# Substitutions in a nanobody against a thioredoxin family protein

The target was a thioredoxin family protein from an unclassified Nitrosopumilus.

Target sequence: MKIQLITSEGCVGCEKIEKMLDEFRIDYELVDVAKNPRILEKFPVFMAPALIKNDEIVFTGVPKREEFLKKLGIDSNLK

Starting nanobody, numbered sequentially along the chain: QVQLVESGGGLVQAGGSLRLSCAASGITVSTADSGWYRQAPGKERELVAGISSRSGSTYYADSVKGRFTISRDNAKNTVYLQMNSLKPEDTAVYYCAALELEGPISLYWGQGTQVTVSS

The two are predicted to dock like this:
Amino acid sequence: MKIQLITSEGCVGCEKIEKMLDEFRIDYELVDVAKNPRILEKFPVFMAPALIKNDEIVFTGVPKREEFLKKLGIDSNLK
Amino acid sequence: QVQLVESGGGLVQAGGSLRLSCAASGITVSTADSGWYRQAPGKERELVAGISSRSGSTYYADSVKGRFTISRDNAKNTVYLQMNSLKPEDTAVYYCAALELEGPISLYWGQGTQVTVSS
């Protein structure tokens, strides 16, 4: 599973996404738009945060925890 | 059918102002992230300004911050870019774009409108 988190300077909510990714021990690459503006040619988003899973945009902004889990395919249910 | 139609481009002297409009159909701008990209000849397409569907938060490229303002009129299903204090470096084709976030993630582009700023 390849995860990229698009960030920008002054990104409200990027820290929230980073904490959720860390909580579930998901490896990810931070892609700062200022340092890597060409990311927007491949993934034309309009603001940070934006999460790319396996080269597809799966959400922008800060989703609720349930949406985050669903979009990343994380099954946290206990039997 | 999703359609984004830009208008408001043209020729303007440096220091002048233009207001771009992006009228949307087949997509609801209040539930999509949307904004403006631009591309000058021989240059890569760059993000100019964006507005979030979730929060209404806005983003501006450093090169336009303080001069350009993005806004949205949900009743008219239209996104605007107010461009003030225009510079020759702002000369480009301006593209409206929208990222539909409900259902399958889908990206839509307008055909573009030319903005030319002369000295």

All structures and binding effects described here were computed, and none was measured.

## Round 1: L107->K

The L107->K substitution improved predicted binding relative to the starting design. In this CDR3 position, leucine and lysine both lay against target P44, while binder D33 gained a contact with target F46 and binder L99 with target V45. Lysine's long carbon chain can cover a proline while leaving its charge in water, which may suit this spot. K107 was carried forward.

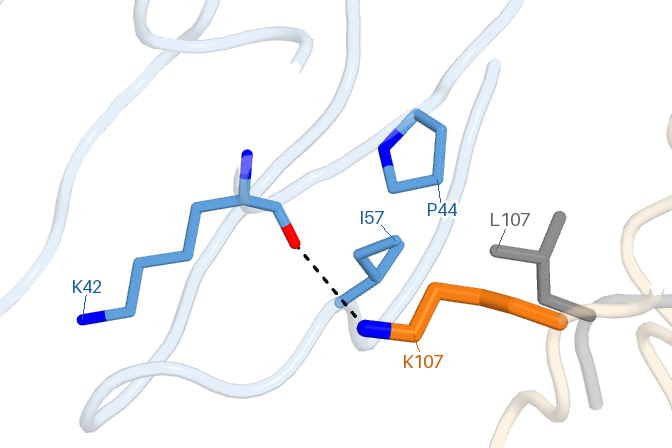
L107->K with target K42, P44 and I57, showing the old side chain in gray, the new one in orange and target residues in blue. Here and below, any dashes link polar atoms that lie close in one sampled model; only those that persist from model to model count as bonds in the text.

## Round 2: L99->I/G103->Y

With L99->I/G103->Y, predicted binding went far down from the best design so far. In CDR3, L99 had nestled against target V45, F46 and I57, and G103 had grazed target K71. The variant could not be placed reliably on the target, so its contacts were unknown. Isoleucine's branching near the backbone may have spoiled the hydrophobic fit, or the loop may have needed more room than tyrosine allowed. Both were dropped.

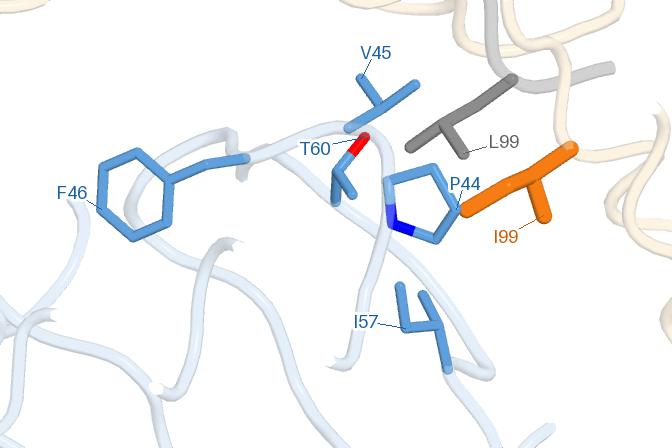
L99->I with target P44, V45, F46, I57 and T60.

## Round 3: S52->R

With S52->R in place, modelled binding fell steeply. The small CDR2 serine had sat against target M47, and with arginine no trustworthy complex emerged. A long, charged side chain was probably hard to accommodate there, and S52 stayed.

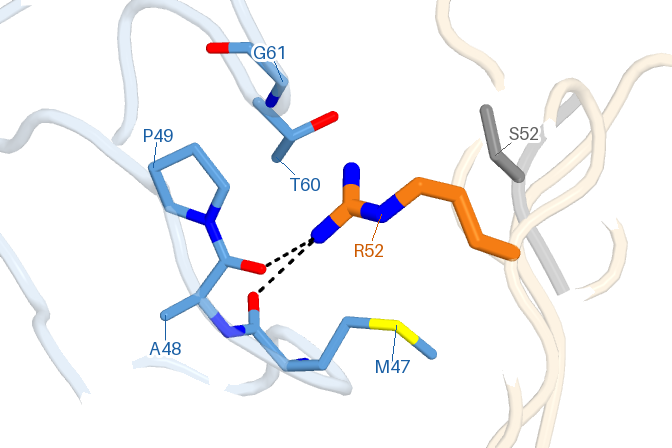
S52->R among target M47, A48, P49, T60 and G61.

## Round 4: G35->F/A97->W

If G35->F/A97->W were made, the prediction indicated, binding would be severely compromised. G35 in CDR1 had lightly touched target F46, and A97 in CDR3 had rested against the same ring. The variant had no dependable bound arrangement and was discarded. These small residues plausibly left a hollow for the target's phenylalanine, which either new aromatic ring could have filled.

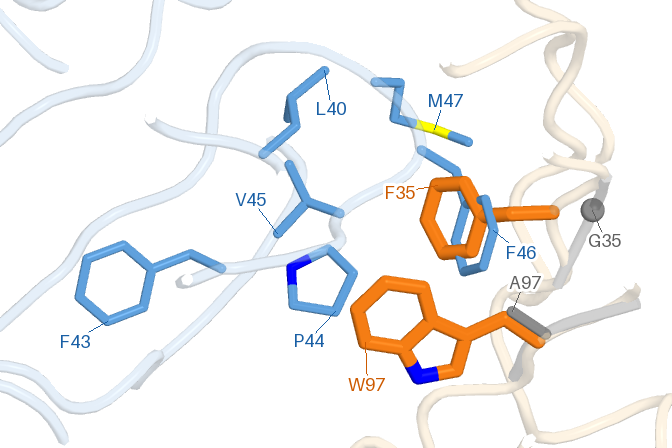
G35->F/A97->W laid onto the earlier design's pose, with target P44, V45, F46 and M47.

## Round 5: Y59->F/G103->E

When introduced, Y59->F/G103->E had essentially no effect on predicted binding. In CDR2, Y59 had brushed target F46 and M47, whereas phenylalanine brushed only F46. In CDR3, glutamate made fuller contact with target K71 than glycine had, though without a salt bridge, and binder R54 gained contact with target G61. The added contacts brought no net benefit, so the pair was not kept.

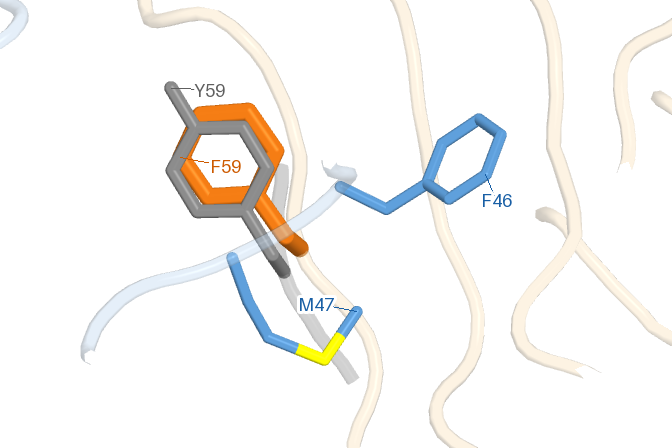
Y59->F beside target F46 and M47.

## Round 6: I51->N

The I51->N variant greatly reduced predicted binding and was set aside. This CDR2 isoleucine had only skimmed target M47, yet with asparagine the binder's placement became uncertain. So slight a contact did not explain the loss. Isoleucine here commonly faces a nanobody's own core, so a polar replacement may have unsettled the loop.

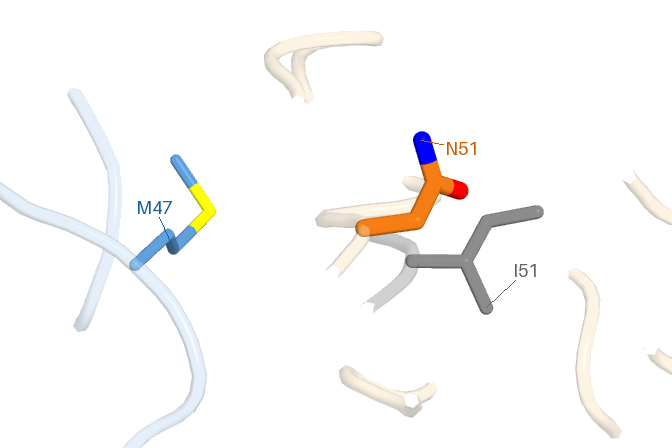
I51->N near target M47.

## Round 7: Y59->D

Predicted binding went down with Y59->D, and the tyrosine was retained. Both the old and the new CDR2 side chain made only glancing contact with target F46 and M47. The substitution traded an aromatic ring for a short acid, but the contacts offered no clear reason for the decline.

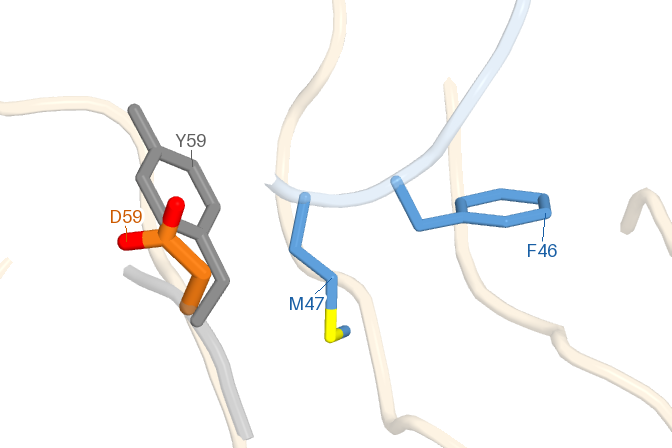
Y59->D beside target F46 and M47.

## Round 8: S57->K/L101->M

With S57->K/L101->M in place, computed binding rose. Position 57 in CDR2 stayed at the fringe of target M47. In CDR3, L101 had just reached target T60 and K71, whereas methionine settled against T60. Binder R54 also gained packing against target G61, V62 and P63.

Flexible, unbranched methionine may have followed the surface better, but the two substitutions arrived together and neither could take sole credit. Both entered the best design so far.

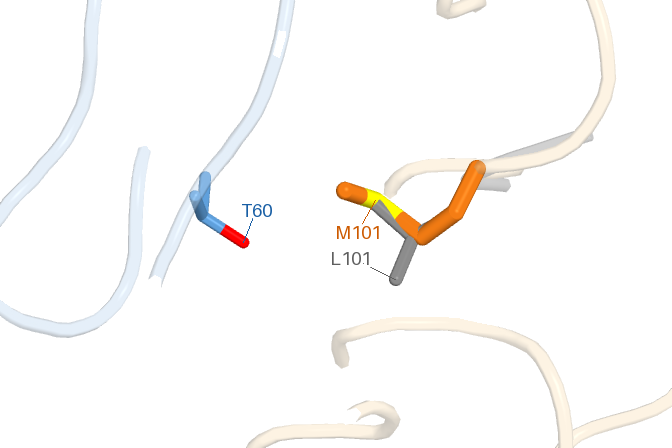
L101->M next to target T60.

## Round 9: G50->N/R54->G

Making G50->N/R54->G was predicted to compromise binding badly. In CDR2, G50 had lain at the edge of target F46 and M47. Binder R54 had hydrogen-bonded to the backbone of target T60, stretched along G61, V62 and P63, and formed a salt bridge with E67. The variant gave no credible complex and was dropped. Losing arginine's side chain was a likely cause, although asparagine could also have crowded the interface.

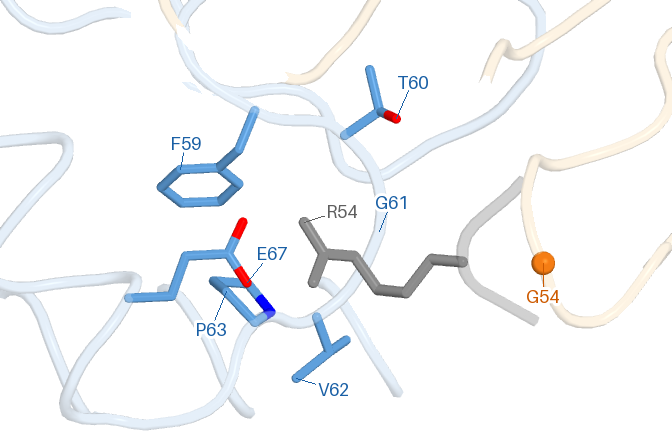
R54->G laid onto the earlier design's pose, with target T60, G61, V62, P63 and E67.

## Round 10: S34->Q/A98->D

Once introduced, S34->Q/A98->D strongly impaired modelled binding. S34 in CDR1 and A98 in CDR3 had each been marginal neighbours of target F46, and the variant's position on the target was unresolved. A larger polar group or a poorly solvated charge might have distorted the binder beneath that ring. Neither substitution was kept.

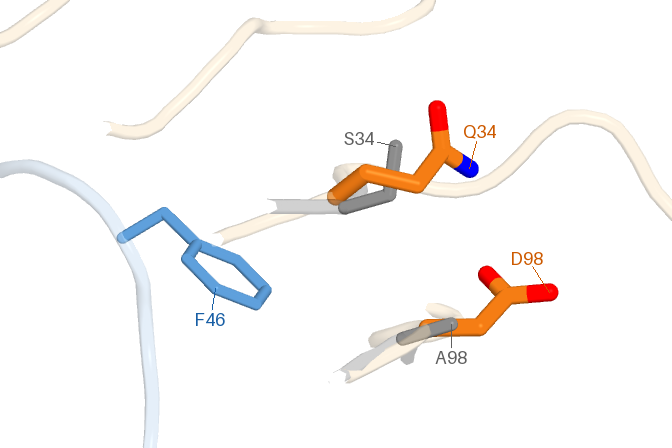
S34->Q/A98->D laid onto the earlier design's pose, with target F46.

## Round 11: R54->H/L99->I

Relative to the best design so far, R54->H/L99->I sharply reduced predicted binding. It altered both the CDR2 arginine that reached target T60 and E67 and the CDR3 leucine on target V45, F46 and I57. No reliable new contacts could be read. Histidine is shorter than arginine and mostly uncharged, so it probably could not sustain the salt bridge. L99->I had also featured in the loss in round 2, but again it was not isolated. The pair was rejected.

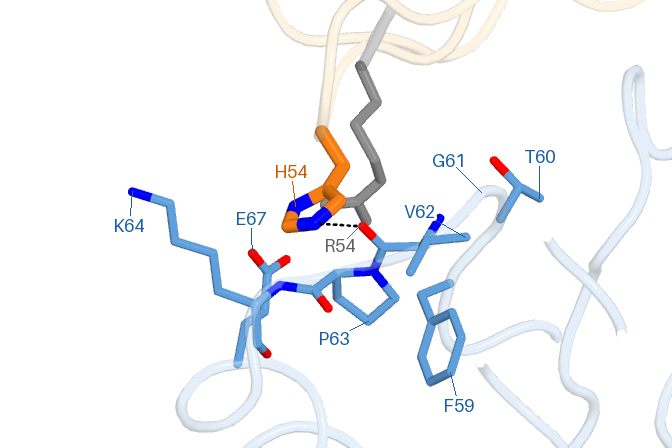
R54->H with target T60, G61, V62, P63 and E67.

## Round 12: Y59->R/K107->Y

With Y59->R/K107->Y, expected binding went down. Binder Y59 by now rested on target M47, and arginine kept that contact while adding a hydrogen bond to target S8. Tyrosine at 107 kept lysine's contact with target P44 and extended to I57, but binder L99 lost its packing on target V45 and I57. The new contacts may have come at the expense of more useful ones, and neither substitution was carried forward.

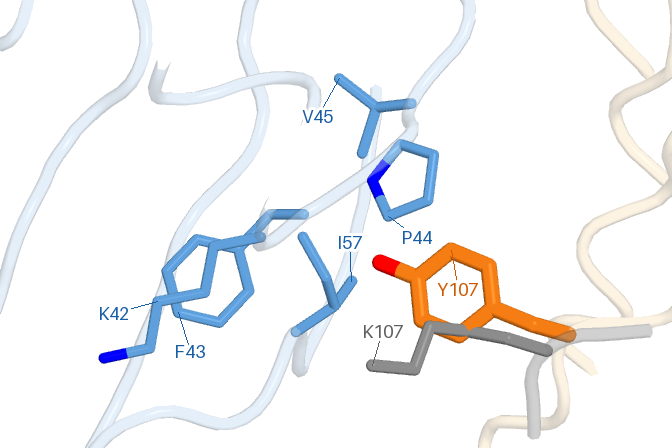
K107->Y with target K42, F43, P44, V45 and I57.

## Round 13: Y59->D/E100->D

With Y59->D/E100->D in place, predicted binding rose. Aspartate at 59 lay against target M47, as tyrosine had, and neither acid at CDR3 position 100 touched the target consistently. Elsewhere, binder K107 gained a hydrogen bond to the backbone of target K42.

Y59->D alone had been unfavorable in round 7, before K57 and M101 were present in the binder. The shorter acid at 100 may have adjusted CDR3, or D59 may have suited its new neighbour K57, and this round could not tell these apart. Both substitutions joined the best design so far.

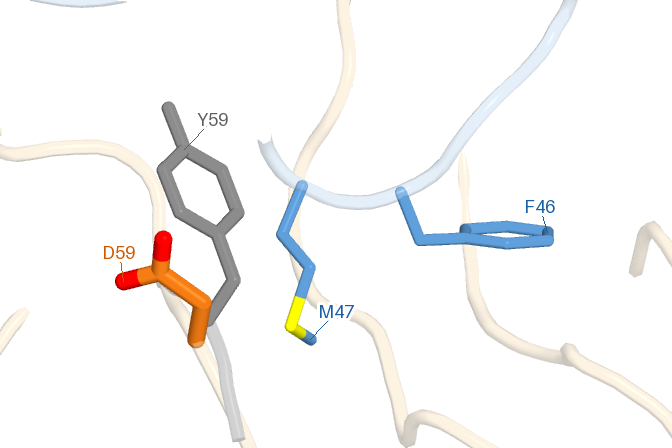
Y59->D with target F46 and M47.

## Round 14: G35->Y/S52->G

If G35->Y/S52->G were made, binding would be expected to suffer greatly. Binder G35 had bordered target F46 and binder S52 had leaned on target M47, but the variant found no convincing placement. As in round 4, a ring at 35 may have taken the space of the target's phenylalanine, while glycine at 52 removed a side chain and may have loosened CDR2. Both were discarded.

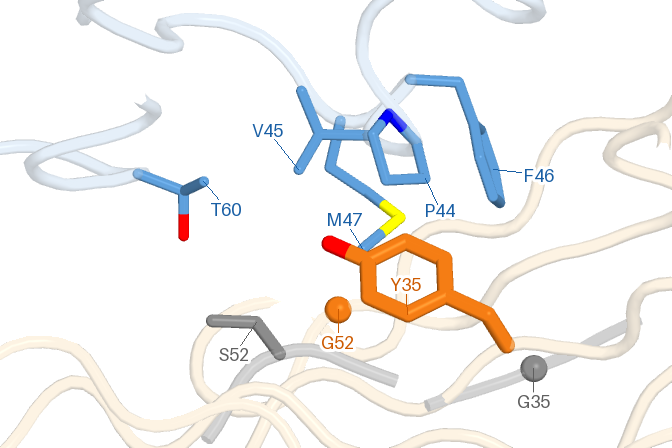
G35->Y/S52->G with target P44, V45, F46, M47 and T60.

## Round 15: K57->S/K107->L

When introduced, K57->S/K107->L, which restored two starting residues, heavily impaired predicted binding. Position 57 still only grazed target M47. Leucine at 107 stayed on target P44 but lost the hydrogen bond to the K42 backbone, and binder R54 lost contact with target V62. Leucine's side chain cannot donate a hydrogen bond, and round 1 had also favored lysine there, though position 57 may have contributed. Both lysines stayed.

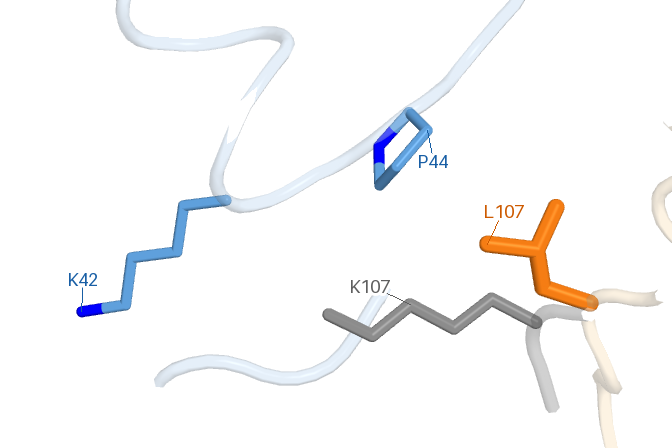
K107->L beside target K42 and P44.

## Round 16: D33->I/K57->W

The D33->I/K57->W variant reduced computed binding by a wide margin. D33 in CDR1 had touched target F46 and hydrogen-bonded to T60, while binder K57 had scarcely met target M47. The new complex was too uncertain to interpret. Isoleucine cannot replace a polar side-chain bond, and tryptophan added bulk and removed a charge, so either might have been responsible. Neither was adopted.

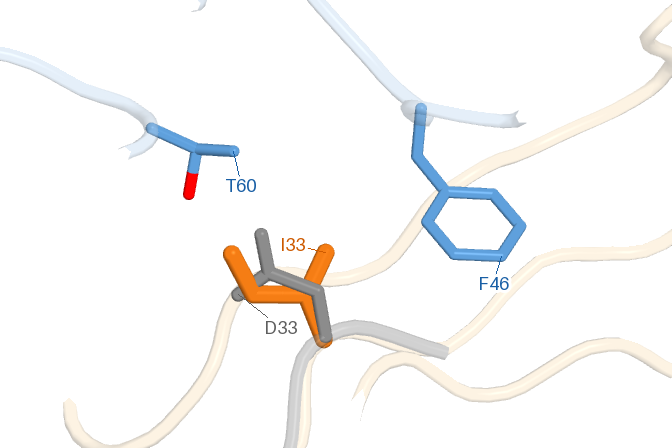
D33->I laid onto the earlier design's pose, with target F46 and T60.

## Round 17: S52->R

Predicted binding went far down when S52->R was tried on the updated design. This time the contacts could be read. Arginine kept serine's contact with target M47, reached G61 and hydrogen-bonded to the backbone of A48. Meanwhile, binder R54 lost its hydrogen bond to target T60 and its packing on G61 and V62. The new arginine appeared to displace its neighbour, which might also explain round 3. S52 was retained.

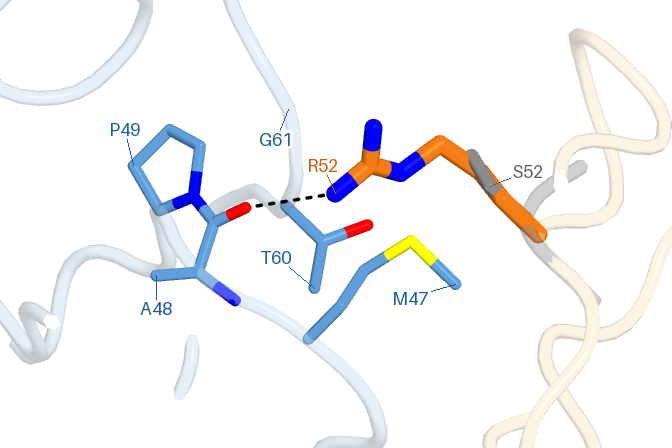
S52->R with target M47, A48, P49, T60 and G61.

## Round 18: R54->G

With R54->G alone in place, modelled binding fell. Glycine made no lasting contact with the target, giving up arginine's hydrogen bond to T60, its packing from G61 to P63 and its salt bridge to E67. This isolated the value of R54, which was kept. The loss was milder than in round 9, suggesting that G50->N had added harm there, although the surrounding designs differed.

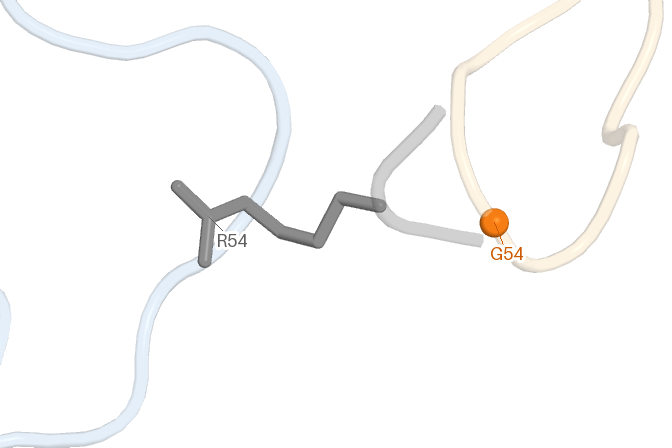
R54->G with the old binder laid onto the new pose and no target residue near enough to be drawn.

## The resulting design and what this target wants

The best design overall came from round 13 and carried S57->K/Y59->D/E100->D/L101->M/L107->K. Its predicted binding was far better than that of the starting nanobody, and its interface was modelled with moderate confidence.

Final sequence: QVQLVESGGGLVQAGGSLRLSCAASGITVSTADSGWYRQAPGKERELVAGISSRSGKTDYADSVKGRFTISRDNAKNTVYLQMNSLKPEDTAVYYCAALDMEGPISKYWGQGTQVTVSS

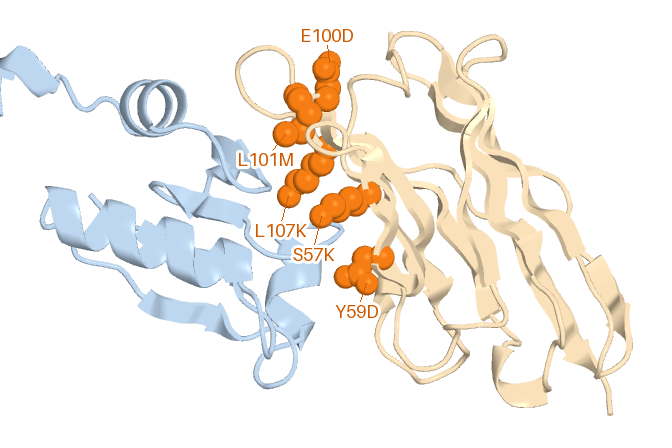
The whole final complex, with the target in pale blue, the binder in pale orange and the side chains that differ from the start as orange spheres.

The predictions favored a largely hydrophobic cradle for the target loop from P44 to M47, built from binder Y37, L47, A97, L99 and W109, with L99 and I105 covering target I57. Small residues at binder positions 35, 50, 52 and 97 appeared to leave that loop room, though only position 52 was tested alone.

Around this cradle, they favored polar anchors: binder D33 bonding to target T60, a long, positive R54 spanning the target's T60 backbone and E67, and K107 lying on target P44 while bonding to the K42 backbone. Binder K57 with M101, and D59 with D100, were supported only as pairs.

The predictions argued against variants that crowded target F46, made binder I51 polar, shortened R54 or placed another arginine at 52. They favored preserving the contacts of binder R54 and L99 over adding new ones at their expense.